A phenylalanine on a loop, with a second one two residues along, marked the binding site on the target, the hydrogenase 2 maturation endopeptidase of Candidatus Methanofastidiosa. All structures and binding outcomes described here were computed predictions, and none was measured experimentally.

Target sequence: MKKIIVLGIGNPYLKDDRIGPKVVEDLEMLFKGRENIIFEIFYSSGIELLDSILDYDCAIFVDSIISNEVGKINYLTLEEILNLPETSSPHSTNFSTMIKLGMKISPNRMPSKILFCAIGIKDPFTFSDEFSSDLEESYIKILEEIKDKINDSST

Starting minibinder sequence: MKKMYYVSFEEFYNGTVENRDFAQFVLDDPESPAGPDVDDEQREKAKALVAILDVILAIMDAIKAAQ

In silico complex, binder last:
Amino acid sequence: MKKIIVLGIGNPYLKDDRIGPKVVEDLEMLFKGRENIIFEIFYSSGIELLDSILDYDCAIFVDSIISNEVGKINYLTLEEILNLPETSSPHSTNFSTMIKLGMKISPNRMPSKILFCAIGIKDPFTFSDEFSSDLEESYIKILEEIKDKINDSST
Amino acid sequence: MKKMYYVSFEEFYNGTVENRDFAQFVLDDPESPAGPDVDDEQREKAKALVAILDVILAIMDAIKAAQ
């Protein structure tokens, strides 16, 4: 049976940056009773993420990215993350660095499948626990899309 | 073991640095093709956020130094 970890990344106090944590919180409830699927939420993208993904077959990161296409999910594979140029986004640089480190120091414990679900948002700059209206309108679609992605990864 | 959605002092500090650095990145290179495509309203929000987070981090630094 494949062992899957799903990680929600974001600051829950900064409006749309809560999308990763919120989606993962709701997914955990939807997958309640599935012992092979673990859900974690992280406020920061530090080294602790690496420790969390070791010994899993698949790691799925749910995060945000600034985009005019609010609610669109940008799916990036491990190869796509590792082949990005030194990038414009601090979050993508942190993930690439973490993955490269894990492959160097613990290659046999790294997941064979790593997927990034980057959700388009416009406002991670406001202290609020409410999503922007466009993101809120897309929420159910976002949740259903990622739920389906998790199910596809568990087969 | 499931992780509760609370944050330790250290995790809050590190996440605050990440948020501050990203907001500053948005301000530093508004026309970069590699950077996010943001408008003036988003840029003004990012500027305000940097100012607020710098104060929060200074307070957190002072708390750490008093321990």

All mutations were in the 67-residue binder. Each mutant was made from and compared with the incumbent, the best design up to that point.

## Mutant 1

With p.Lys2Arg, predicted binding was essentially unchanged. In the binder's N-terminal loop, lysine had made no lasting contact, and the similarly charged arginine only grazed target Glu25. It was not kept.

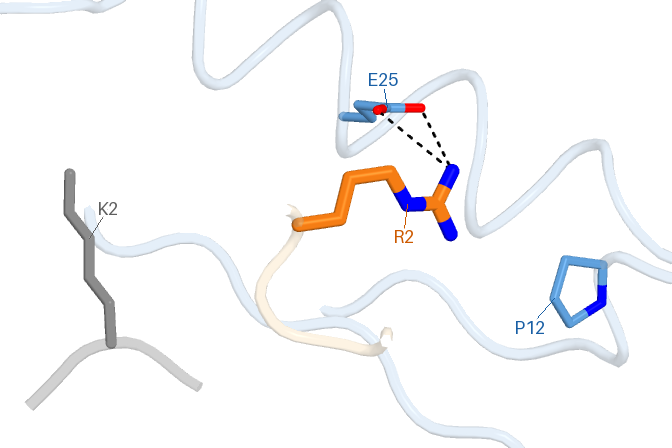
p.Lys2Arg near target Pro12 and Glu25, with the old binder overlaid on the new pose (old side chain gray, new orange, target blue). Here and below, any dashes link polar atoms that lie close in one sampled model; some don't hold up in repeat predictions, and the text doesn't count them.

## Mutant 2

p.Leu49Met ranked worse and was dropped. From helix 2, leucine had packed against target Leu14, Phe125 and Phe127. Methionine kept these and added Thr126, so lost contacts at this position were not the explanation; its flexible chain may have fitted less snugly.

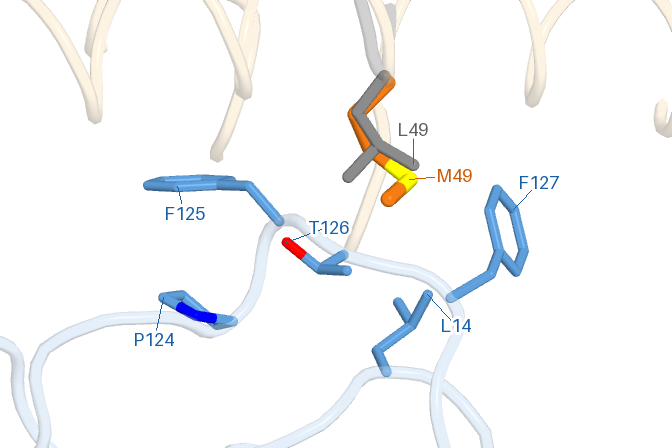
p.Leu49Met with target Leu14, Phe125, Thr126 and Phe127.

## Mutant 3

p.Lys2Arg/p.Phe25Arg/p.Gly35Ala left predicted binding about the same and was not retained. Positions 2, 25 and 35 had lacked stable contacts. Arg2 still did, while Arg25 in helix 1 hydrogen-bonded to the target's Glu86 backbone and loop residue Ala35 brushed its Thr87, without net benefit.

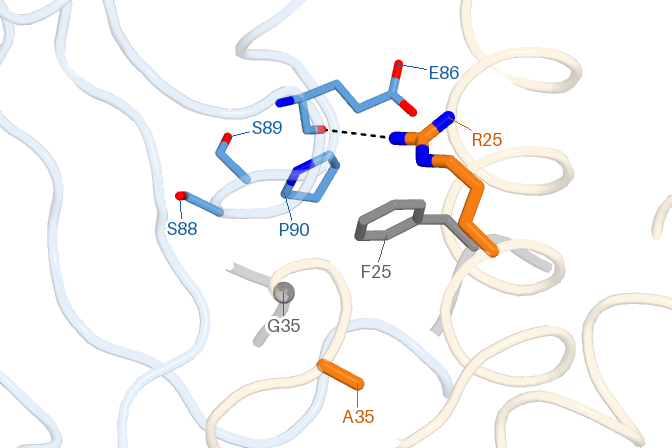
p.Phe25Arg/p.Gly35Ala beside target Glu86, Ser88 and Pro90.

## Mutant 4

Predicted binding was stronger with p.Lys2Arg/p.Pro36Lys/p.Asp37Leu, which became the incumbent. In the loop between the helices, Lys36 lost proline's contact with target Ile66, but Leu37 packed there, where aspartate had only skimmed. Arg2 remained unengaged. Leucine plausibly suited this nonpolar neighbour better than a charge, although it was not tested alone.

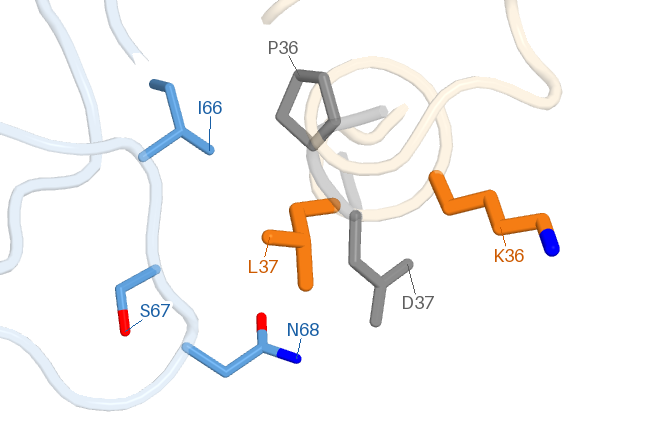
p.Pro36Lys/p.Asp37Leu with target Ile66, Ser67 and Asn68.

## Mutant 5

p.Ala23Leu ranked far worse and was discarded. Both residues lay against target Phe125 from helix 1, but with leucine present, binder Phe22 lost its own contact with that ring. The space apparently favored a small side chain.

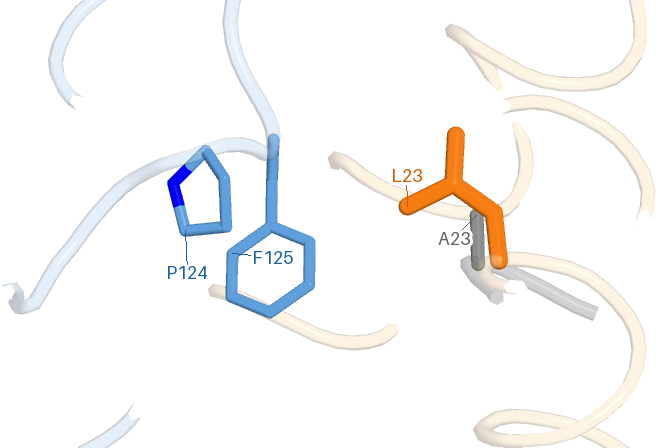
p.Ala23Leu against target Pro124 and Phe125.

## Mutant 6

p.Asn19Ser/p.Phe25His improved predicted binding, and both helix 1 mutations were carried forward. Ser19 kept asparagine's hydrogen bond to target Asn11 while giving up Asp17 and Leu14. His25 exchanged phenylalanine's packing on target Thr87 for a hydrogen bond to Glu86, and binder Phe22 and Pro33 gained contacts with that same loop. A polar ring may have suited it, but the mutations' contributions could not be separated.

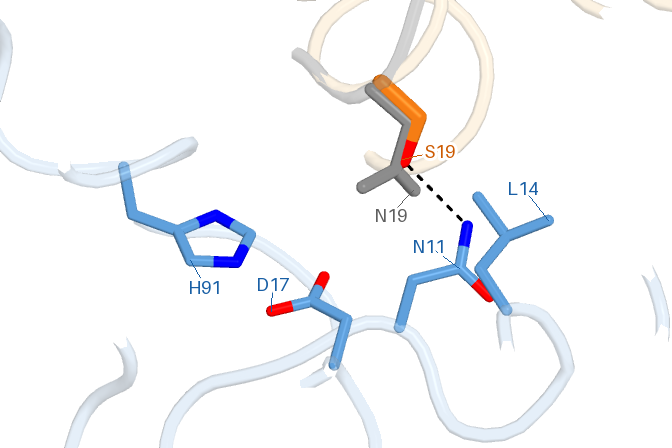
p.Asn19Ser among target Asn11, Leu14, Asp17 and His91.

## Mutant 7

Predicted binding was reduced by p.Phe12Lys/p.Leu37Gln, so neither was kept. In helix 1, phenylalanine had rested on target Tyr43, which lysine scarcely reached. Gln37 still met target Ile66, but with a more polar side chain. Either loss of hydrophobic character could have been responsible.

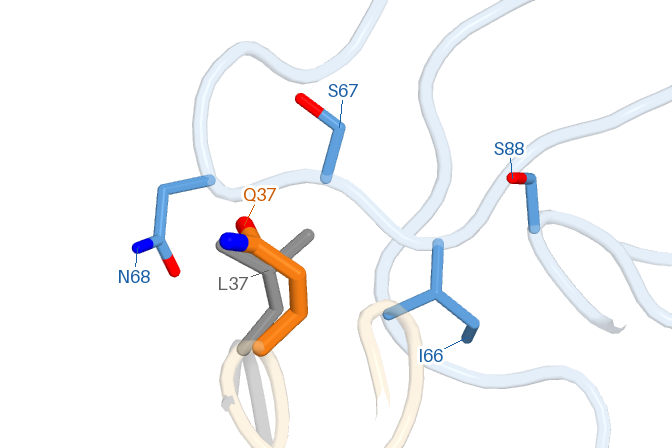
p.Leu37Gln near target Ile66, Asn68 and Ser88.

## Mutant 8

p.Ile56Val made no appreciable difference to predicted binding, and the incumbent stood. The shorter valine lost only a glancing contact with target Phe127, suggesting that this helix 2 position was peripheral.

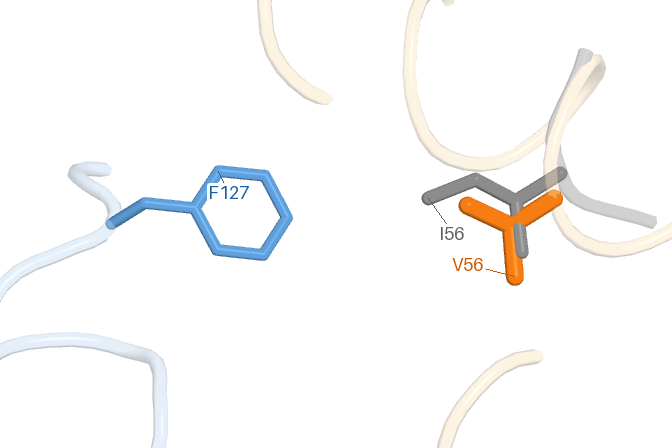
p.Ile56Val near target Phe127.

## Mutant 9

Predicted binding was much weaker with p.Leu49Thr, which was rejected. Threonine kept target Phe127 and hydrogen-bonded to the Phe125 backbone, but lost leucine's packing on Leu14 and Phe125. The polar bond was apparently a poor substitute for filling this hydrophobic patch.

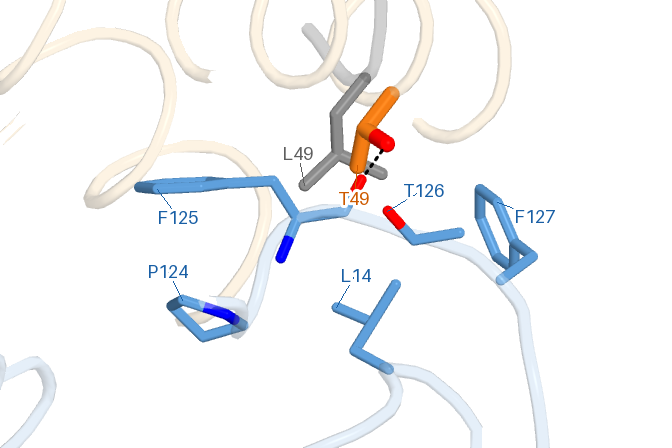
p.Leu49Thr with target Leu14, Phe125 and Phe127.

## Mutant 10

p.Ala34Thr/p.Leu49Val ranked worse and was set aside. Loop residue 34 traded packing on target Ser88 for Ile66 and a hydrogen bond to the Thr87 backbone. Val49 held both target phenylalanines but fell short of Leu14. This fitted a preference for leucine's shape, though Thr34 may have contributed.

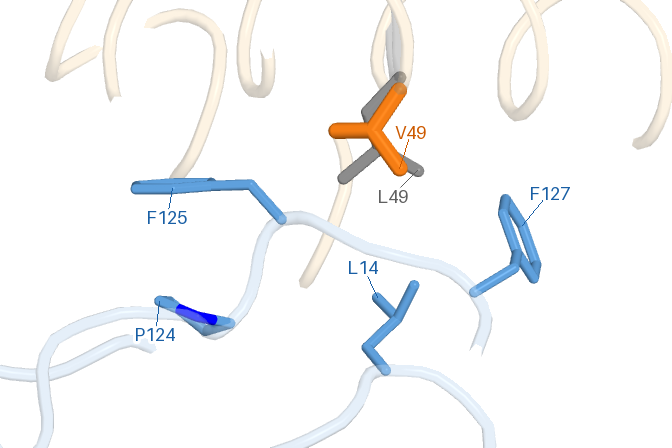
p.Leu49Val with target Leu14, Phe125 and Phe127.

## Mutant 11

p.Phe22Tyr/p.Asp54Lys weakened predicted binding and was not adopted. Phe22 had nestled among target Ile66, Ser88, Ser89, Pro90 and Phe125. Tyrosine lost Ser88, and the bond from binder His25 to target Glu86 disappeared. Position 54 in helix 2 had no steady contact either way, making the added hydroxyl the likelier, though unproven, cause.

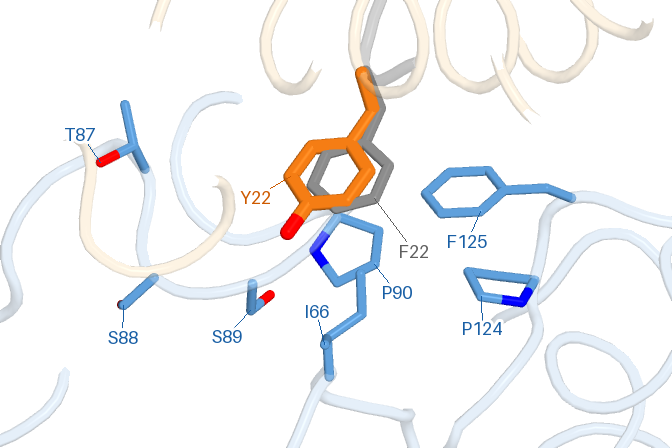
p.Phe22Tyr among target Ile66, Ser88, Pro90 and Phe125.

## Mutant 12

p.Ala34Ser/p.Ile52Val ranked below the incumbent, which remained. Ser34 replaced alanine's packing with hydrogen bonds to the backbone of target Thr87 and Ser88, while binder His25 switched from Glu86 to Thr87. In helix 2, the smaller Val52 still touched target Phe127. Either shifted loop contacts or thinner packing might have outweighed the new bonds.

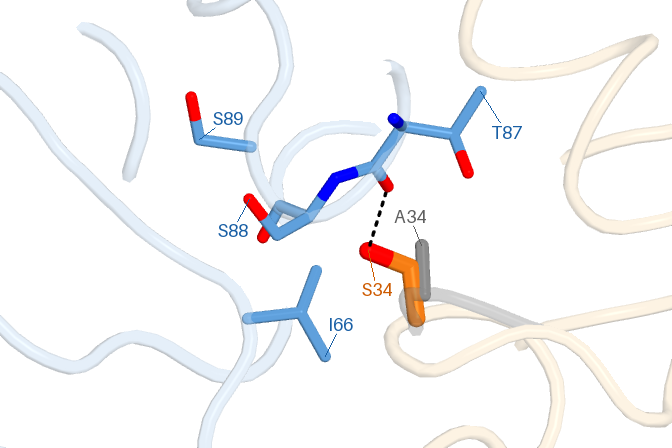
p.Ala34Ser beside target Ile66, Thr87 and Ser88.

## Mutant 13

Predicted binding fell with p.Asn14Thr/p.Phe22Leu, and the pair was dropped. In helix 1, Thr14 packed against target Ser44, which asparagine had only brushed. Leu22 retained target Ile66 and Phe125 but lost Ser88, Ser89 and Pro90, probably lacking the ring's breadth. Binder Glu18 also lost target His91.

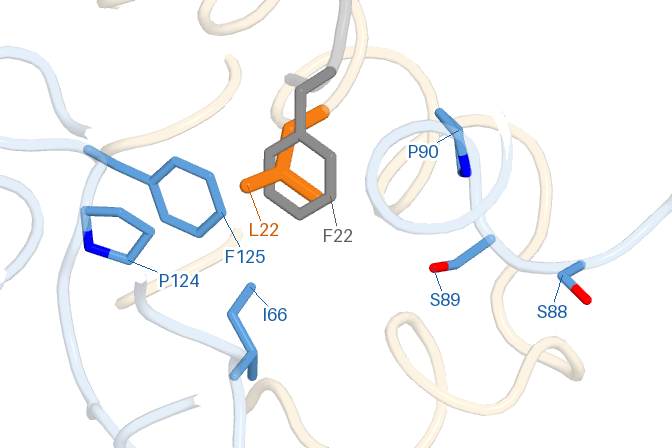
p.Phe22Leu with target Ile66, Ser89, Pro90 and Phe125.

## Mutant 14

p.Phe12Trp/p.Phe22Leu ranked worse and was not kept. The larger Trp12 added target Tyr13 to phenylalanine's Tyr43 contact, but Leu22 again lost the target's Ser88–Pro90 stretch. Two setbacks with different partners implicated Leu22 without isolating it.

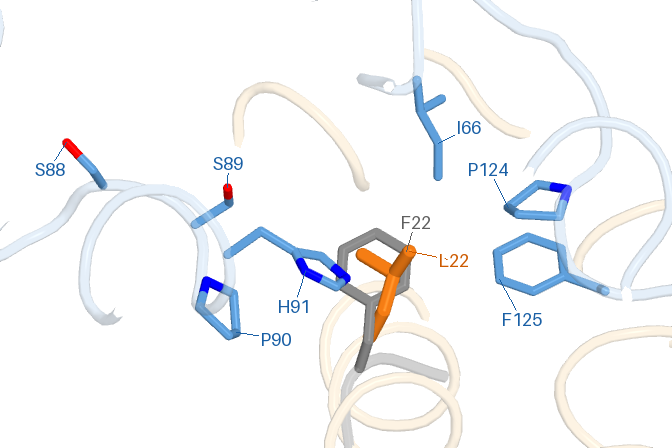
p.Phe22Leu with target Ile66, Pro90, His91 and Phe125.

## Mutant 15

p.Ser32Asp sharply reduced predicted binding and was discarded. This loop serine had lightly touched target Glu86, whereas aspartate grazed Thr87. Binder His25 and Pro33 both lost Glu86, consistent with repulsion between the two carboxylates or a change in the binder loop's shape.

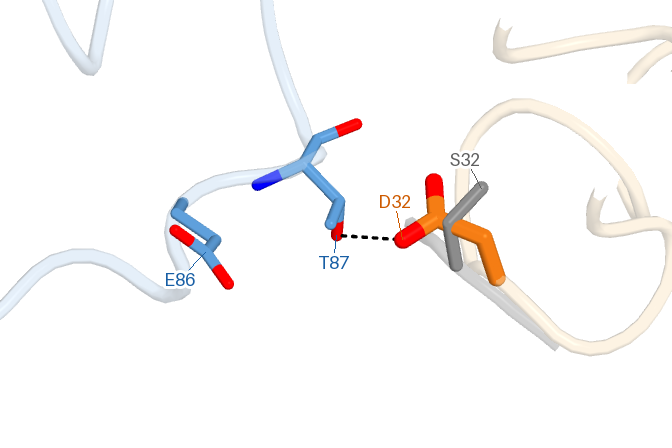
p.Ser32Asp near target Glu86 and Thr87.

## Mutant 16

p.Tyr6Asp ranked better and became the incumbent. Neither residue made stable target contact, but binder Met4, in the same N-terminal loop, newly packed against target Pro21, Lys22 and Glu25. The benefit was presumably indirect, through repositioning of that loop.

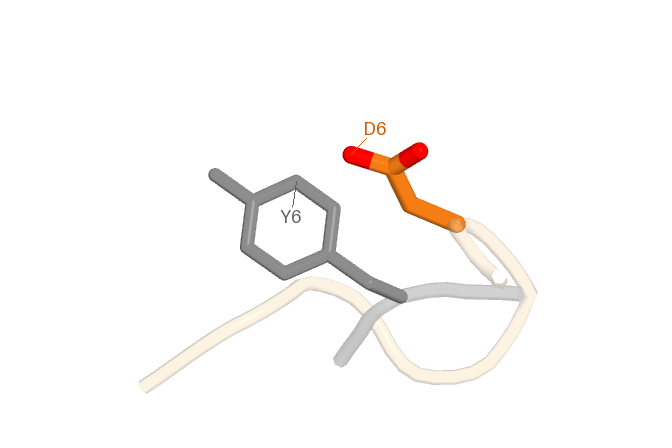
p.Tyr6Asp, with no target residue close enough to be drawn.

## Mutant 17

With p.Ala23Phe/p.Lys45Ser/p.Ala46Asn, predicted binding was far weaker, and the incumbent was retained. Phe23 added target Leu14 and Pro124 to alanine's Phe125 contact. In helix 2, Ser45 forfeited lysine's salt bridge to target Asp123, and Asn46 put a polar amide against Phe125 in place of a methyl group. Crowding at position 23 would echo mutant 5, but any of these could have mattered.

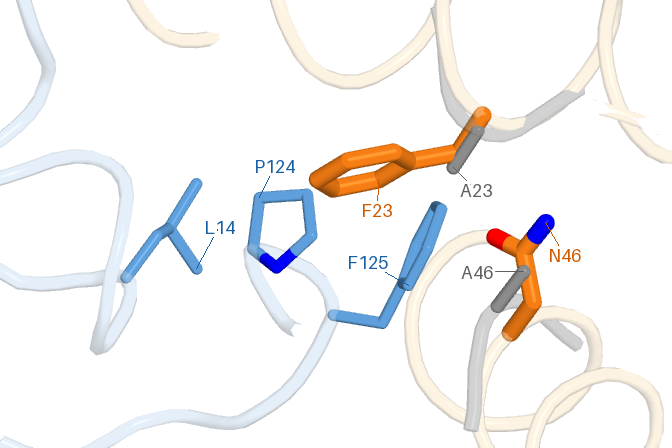
p.Ala23Phe/p.Ala46Asn around target Leu14, Pro124 and Phe125.

## Mutant 18

p.Met4Leu/p.Ser19Tyr/p.Lys64Arg ranked worse and was not carried forward. Methionine had lain against target Pro12, Arg18, Pro21, Lys22 and Glu25; leucine sat instead on Tyr13 and Tyr43, and binder Tyr5 lost its contacts with Pro12 and Tyr13. Tyr19 replaced serine's hydrogen bond to target Asn11 with broader packing and bonds to Asp17 and the Pro124 backbone. Position 64 in helix 2 stayed unengaged. The displaced N-terminal loop was a plausible cause, though bulk at position 19 could not be excluded.

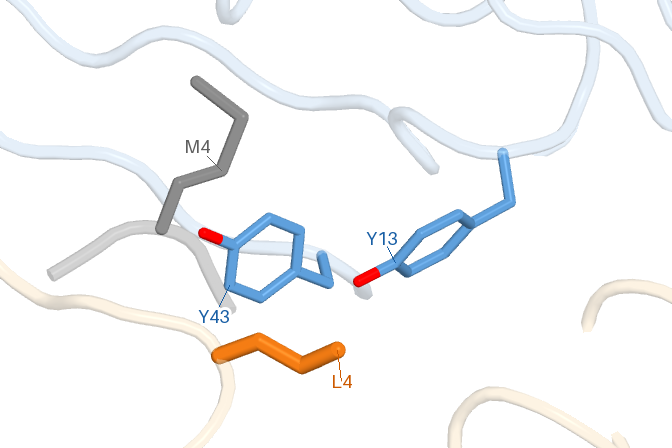
p.Met4Leu with target Tyr13 and Tyr43, the old binder overlaid on the new pose.

## Final design

Mutant 16 was the best overall, carrying p.Lys2Arg/p.Tyr6Asp/p.Asn19Ser/p.Phe25His/p.Pro36Lys/p.Asp37Leu. It ranked far better than the starting design, and its interface was predicted with confidence.

Final sequence: MRKMYDVSFEEFYNGTVESRDFAQHVLDDPESPAGKLVDDEQREKAKALVAILDVILAIMDAIKAAQ

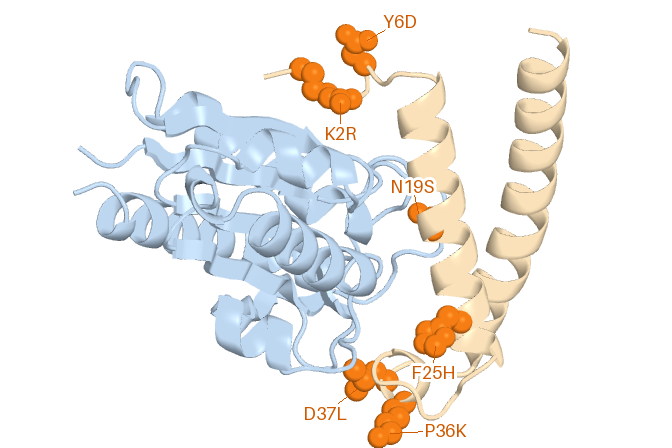
The final complex, with the target pale blue, the binder pale orange and side chains differing from the start as orange spheres.

## What the predictions favored

The predictions favored close hydrophobic packing around target Phe125 and Phe127. Leucine fitted best at binder position 49, supported by Ile52 and Leu53, with small alanines at 23 and 46. Phenylalanine at 22 bridged target Phe125 and the Ser88–Pro90 stretch, while Leu37 covered target Ile66.

Polar contacts surrounded this core: binder Ser19 with target Asn11, His25 with Glu86, Lys45 with Asp123, and Glu18 with Ser45, His91 and Asn94, although none was tested alone. At the N-terminus, Asp6 was preferred to tyrosine, with Met4 lying against the target helix bearing Pro21.

The predictions argued against bulk at binder position 23, aspartate at 32 near target Glu86, and methionine or threonine at 49. Less certainly, because other mutations accompanied them, they disfavored valine at 49, replacing Phe22, and hydroxyl side chains at 34.